User: The target is a phage protein from Finegoldia magna, possibly just one domain of it: MIEITIKKYLEEKMKKTVLLEHKENEPAQFFLIQKLGGGFRDGISNASFAIQSYANSKYECAVMNDDLKKAMLSAIELKDVSSVRLDSDYDYTDVQEKKHRYQAVYDIYYKD

The starting minibinder has 83 residues: SAVEKVEEYVEKAEYLLKIPFPEFSKSEYAERLLQVINFMYRIKKRILENLKKTSGSDKKRFKKALVKINSLIKLGKELYAAQ

The two are predicted to dock like this:
Amino acid sequence: MIEITIKKYLEEKMKKTVLLEHKENEPAQFFLIQKLGGGFRDGISNASFAIQSYANSKYECAVMNDDLKKAMLSAIELKDVSSVRLDSDYDYTDVQEKKHRYQAVYDIYYKD
Amino acid sequence: SAVEKVEEYVEKAEYLLKIPFPEFSKSEYAERLLQVINFMYRIKKRILENLKKTSGSDKKRFKKALVKINSLIKLGKELYAAQ
């Protein structure tokens, strides 16, 4: 699954916890990957991913998001990834859960 | 091994330069080409670093990879300039 490929890549590159779903006892700093949707056209798969950066302050989240963007734009080094595009990024504080987070949305083209 | 990894990266770079993305706009294709060019420069840097500390048959393989990656970088830049 492309989600697992991206998770492992980011864990190695960022040296931080990367999750596909929330768990109990999350560390102060981590990334969360959510697949927003995907498709298949002309022999190439595509997917949109929201990747959230969690930390104890807005500043820390923004720094983590900057580092994440650099890692994601290099992800074409992965065997099956053909293209990565940053669609948007923004402060995405979780008011309901009272957690600082940043969100970046990527379009990924890959062959499986 | 380090040399096998580099050879795989060089093959990946060649593939990325040649695959068609007909649904991409000119600007999307240009952005992707820049990503591929940057990847090729990272491969070249790794080759040069390994050449400083490698001897024997692996050194010959790194030299071959260097010739190939230089050729691919030239091609990538030509493709980018054609946008």

What is the site like?

Advisor: It spans a target helix containing Ile76 and Glu77, the loop after it, and a strand running from Ser82 to Arg85, with Arg41, Ile44, Tyr109 and Lys111 nearby. The starting binder has no reliable placement on the target. Every structure here, and every gain, loss or neutral effect, is a computational estimate rather than a measurement.

User: What does Y15M+F39M do to the starting design?

Advisor: The pair is predicted to be damaging. Flexible methionines replace aromatic rings in the binder's first and second helices, but neither design is placed reliably, so contacts cannot explain the result. The start remains the reference, the best design so far.

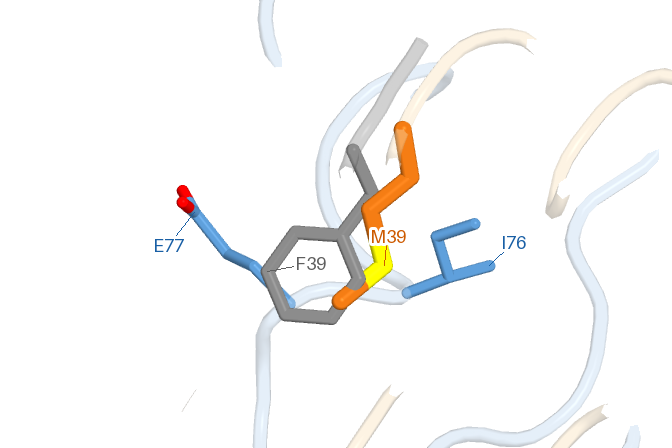
F39M beside target Ile76 and Glu77, with the old side chain gray, the new one orange and target residues blue. In every panel, a dashed line is a polar contact in that particular model; a bond that most other predictions lack is treated as absent in the text.

User: What about L16Y?

Advisor: This design is less likely to bind, by the model, and is dropped. A larger, more polar ring replaces leucine in the first helix. The binder's placement stays uncertain, as does the cause.

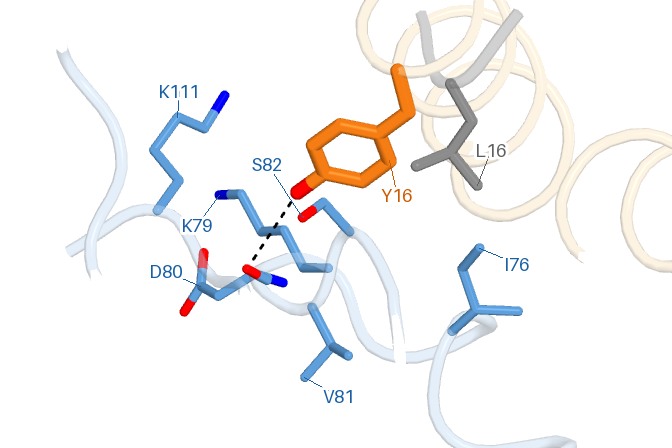
L16Y with target Ile76 and Lys79 through Ser82.

User: And E28Q?

Advisor: It is predicted to be advantageous. The binder now takes a well-defined position, with Gln28 in its second helix resting against target Arg85. Glutamine keeps glutamate's size without the charge; why that helps beside an arginine is unclear from the contact. This design becomes the reference.

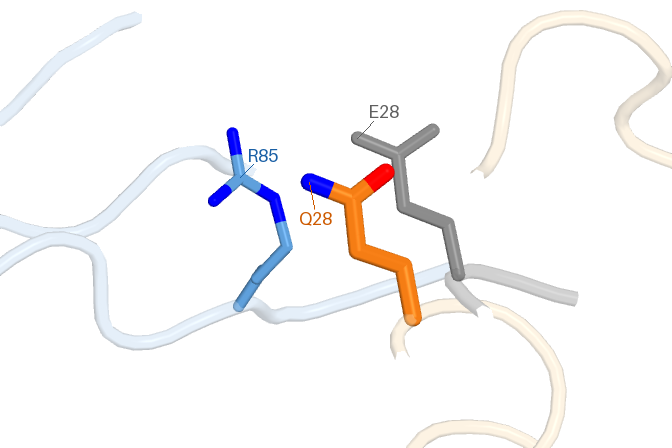
E28Q beside target Arg85.

User: How does F24L fare?

Advisor: It is predicted to destabilize the complex. Phe24, in a binder loop, lies against target Tyr109, and with leucine the binder loses its defined position. The smaller side chain probably cannot replace the packing between two aromatic residues, so Phe24 stays.

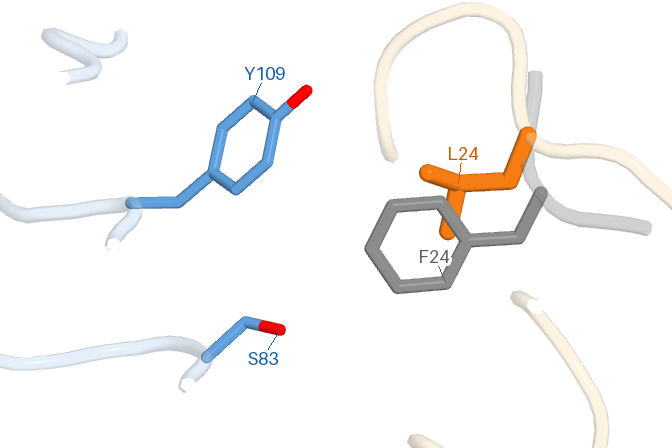
F24L with target Ser83 and Tyr109.

User: What happens with K63L?

Advisor: The edit is predicted to be tolerated, without a clear gain, and is not kept. Neither lysine nor leucine at this third-helix position makes lasting contact with the target, which may be why the charge matters little.

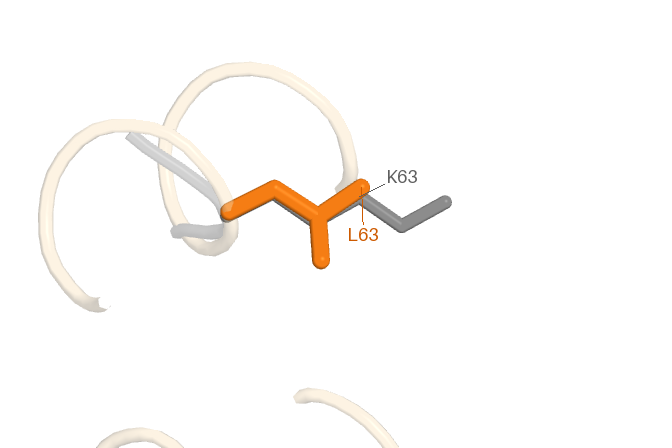
K63L, with no target residue close enough to draw.

User: And I19L?

Advisor: Predicted binding is essentially unchanged. In the binder loop, Ile19 has no consistent target contact, while its isomer leucine just grazes target Ser82. So light a touch seems to add little, and the reference stands.

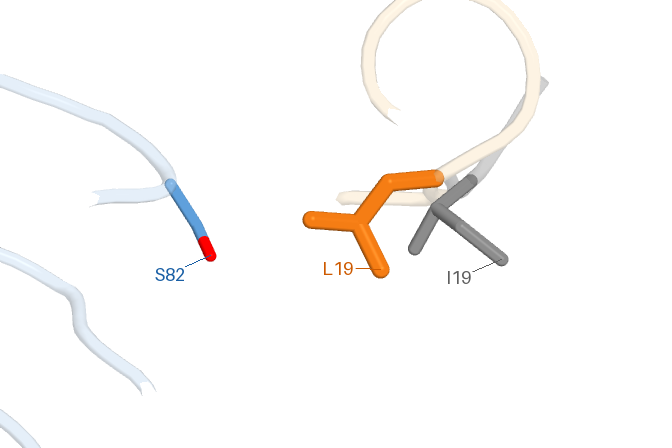
I19L near target Ser82.

User: What comes of Y15E+Y80K?

Advisor: Together they are predicted to boost binding. In the binder's first helix, Tyr15 only brushes target Ser82 and Lys111, whereas Glu15 forms a salt bridge with that lysine. Position 80, in the third helix, has no steady contact before or after. Binder Phe21 also gains packing against target Ile44 and Ser82, and binder Phe24 against target Arg85, while binder Lys12 loses a hydrogen bond to the backbone of target Ile76.

Pairing opposite charges is a plausible contributor, but neither edit is tested alone. Both enter the reference.

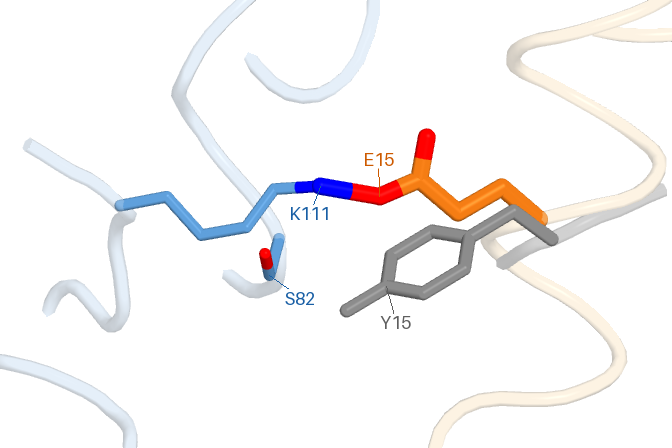
Y15E with target Ser82 and Lys111.

User: How about L16M+V36M?

Advisor: This design is much less likely to bind, by the model. Binder Leu16 and Val36, from the first and second helices, both press against target Ile76, and Leu16 also meets target Ser82. With the methionines, no dependable binding arrangement emerges. Branched side chains may fit this hydrophobic spot better than long, flexible ones, though either edit could be responsible. Neither is kept.

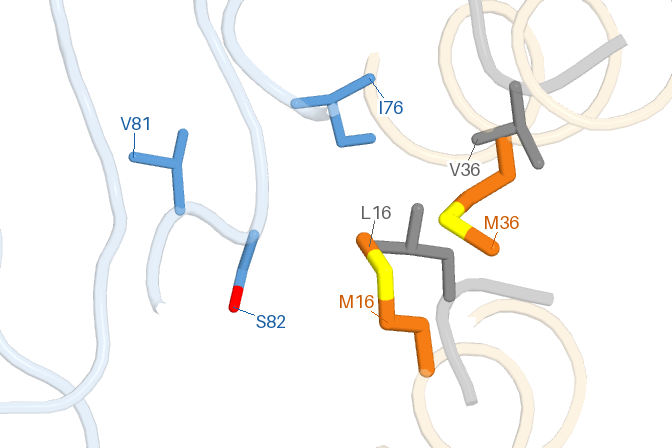
L16M+V36M with target Ile76, Val81 and Ser82.

User: What does S25T do?

Advisor: It is predicted to be neutral. Threonine adds a methyl group in the binder loop, but neither residue steadily engages the target. The reference keeps Ser25.

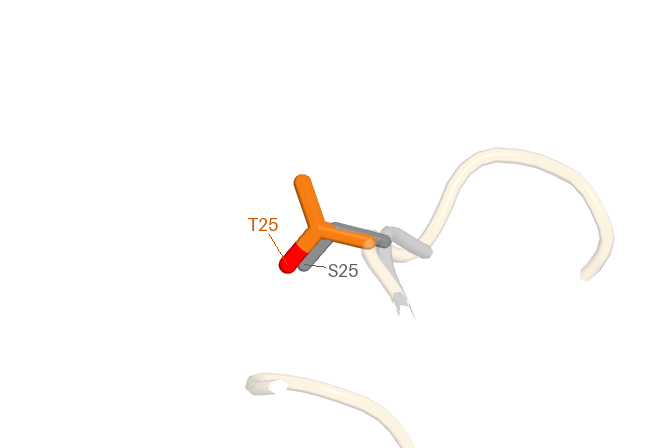
S25T, with no target residue within drawing distance.

User: What about I19L on the current reference?

Advisor: Again it is predicted to be tolerated, with no real change. Both side chains merely skim target Ile44 and Ser82. Binder Lys12 regains its hydrogen bond to target Ile76, without evident overall benefit, and Ile19 stays.

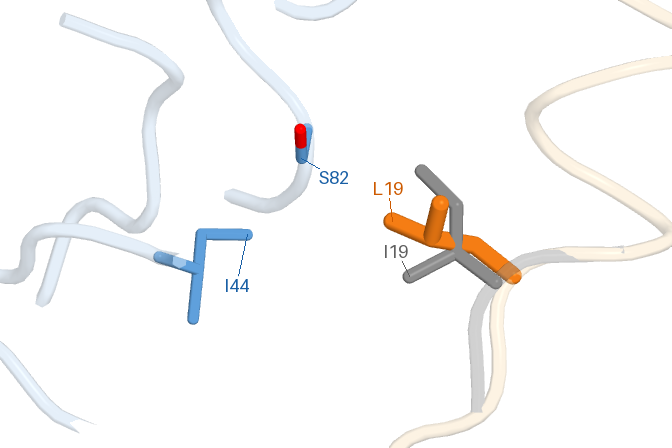
I19L near target Ile44 and Ser82.

User: And I19Y+R42D?

Advisor: The combination is predicted to diminish binding. Arg42, in the binder's second helix, lies against target Ser74 and forms a salt bridge with target Glu77. Aspartate does neither, and Tyr19 gives up isoleucine's faint contacts. Packing of binder Phe24 against target Arg85 and binder Val36 against target Ile76 also disappears.

Binder Lys12 recovers its bond to target Ile76, and binder Glu31 pairs with target Arg85, but these gains apparently fall short. A negative charge near Glu77 is a likely liability, although the edits are not separated. The reference is unchanged.

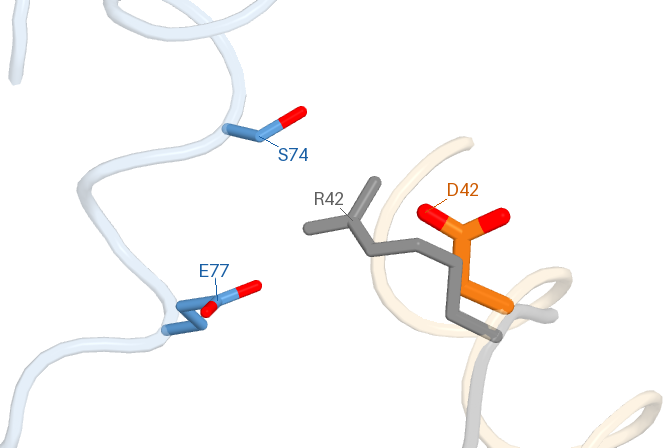
R42D with target Ser74 and Glu77.

User: How does R32H fare?

Advisor: It is predicted to stabilize the complex greatly. Arg32, in the binder's second helix, hydrogen-bonds to the backbone of target Ser82. His32 instead both hydrogen-bonds to target Ser83 and nestles against it, suggesting that a compact polar ring suits this strand better than a long charged chain.

Binder Lys12 regains its bond to target Ile76, while binder Phe24 and Val36 lose their packing against target Arg85 and Ile76, respectively. Those shifts also occur with I19Y+R42D, so histidine's own fit is the likelier explanation. This is the new reference.

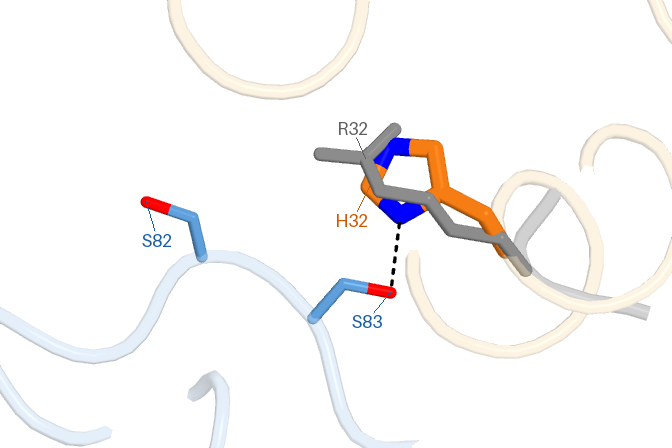
R32H with target Ser82 and Ser83.

User: What happens with K12F?

Advisor: It is predicted to be severely damaging. From the binder's first helix, Lys12 hydrogen-bonds to the backbone of target Ile76, Leu78, Lys79 and Val81. Phenylalanine's side chain cannot donate such bonds, and the binder sits differently, with Phe12 against target Ile44, Ser82, Tyr110 and Lys111. The lysine's amino group probably anchors the binder among backbone carbonyls, and it is retained.

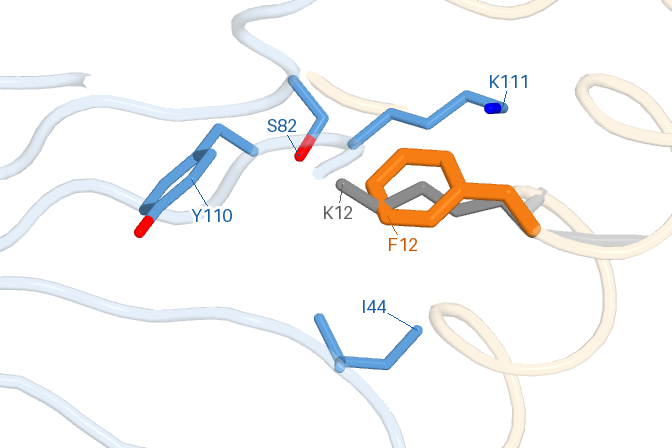
K12F with target Ile44, Ser82, Tyr110 and Lys111, the old binder overlaid on the new pose.

User: What about P22S?

Advisor: By the model, binding becomes far less likely. Binder Pro22 only grazes target Asp42, yet with serine the binder has no reliable placement. That slight contact hardly explains the loss; proline's rigid ring may instead hold the loop in shape. The edit is dropped.

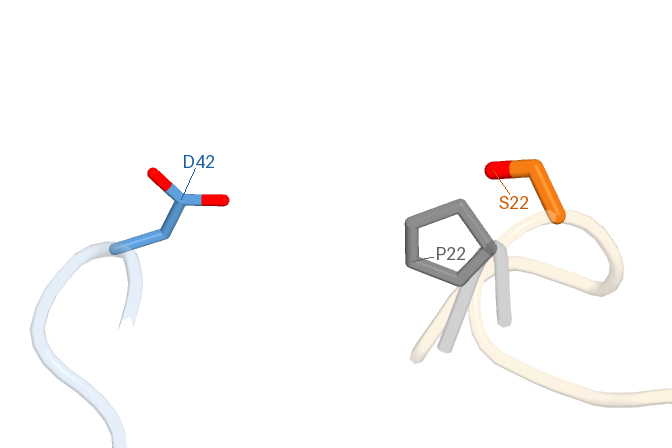
P22S near target Asp42.

User: And F21K?

Advisor: It is predicted to diminish binding sharply. Phe21 reaches from the binder loop to target Ile44, Ser82, Ser83 and Tyr109, whereas lysine finds no lasting partner. Binder His32 also loses its hold on target Ser83, and binder Phe39 leaves target Ile76, although binder Val36 regains contact there. The ring seems to supply a broad nonpolar face that supports the wider interface, so Phe21 stays.

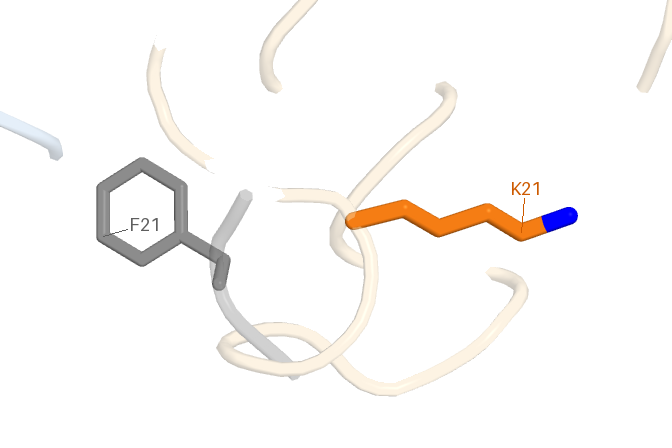
F21K, with the old binder overlaid on the new pose and no target residue close enough to draw.

User: What does P22E do?

Advisor: This edit is predicted to destabilize the complex substantially, and is not kept. Glu22 makes no steady target contact, and its loop neighbor Phe21 loses target Ser82, Ser83 and Tyr109, while binder Val36 regains target Ile76. Repulsion from target Asp42 could contribute, but uncharged serine also fares badly, so the loss of proline's rigidity better fits both results.

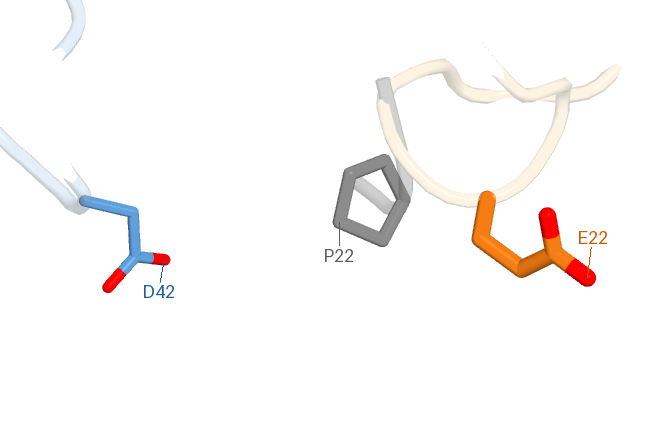
P22E near target Asp42.

User: Which design comes out best overall?

Advisor: The one carrying Y15E+E28Q+R32H+Y80K, which has a confidently modelled interface and is predicted to be far more likely to bind than the start. Its sequence is: SAVEKVEEYVEKAEELLKIPFPEFSKSQYAEHLLQVINFMYRIKKRILENLKKTSGSDKKRFKKALVKINSLIKLGKELKAAQ

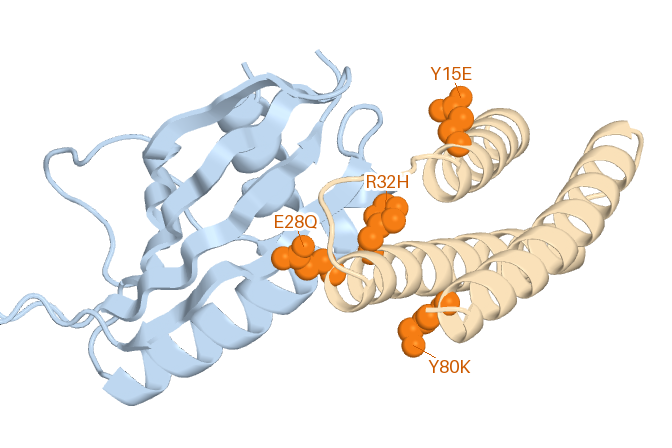
The whole final complex, with the target pale blue, the binder pale orange and side chains that differ from the start as orange spheres.

User: What does this target want from a binder?

Advisor: The predictions favor a hydrogen-bond donor, lysine, at binder position 12 for the target backbone between Ile76 and Val81. In the binder loop, they favor aromatic Phe21 and Phe24 against target Tyr109, with rigid Pro22 between them. Along the target strand, they prefer compact, polar His32 at Ser83 and neutral Gln28 at Arg85.

Evidence from paired edits, which is less certain, supports binder Phe39 against target Ile76 and Glu77, positive Arg42 opposite that glutamate, and Val36. Binder Glu15 also comes from a pair, and its salt bridge is not among the final design's main contacts. Binder Leu16 covers target Ile76, and both designs replacing it fare worse. Two further binder contacts are untested: Glu23 forms a salt bridge with target Arg41, though close to the like-charged Asp42, and Gln35 hydrogen-bonds to the backbone of target Val84.

Little is expected from the swaps to Leu19, Thr25 or Leu63. The predictions argue against trading Lys12 for a hydrophobic ring, putting a charge in place of Phe21, shrinking Phe24, enlarging Leu16 to tyrosine or removing Pro22, and more tentatively against placing an acid opposite target Glu77.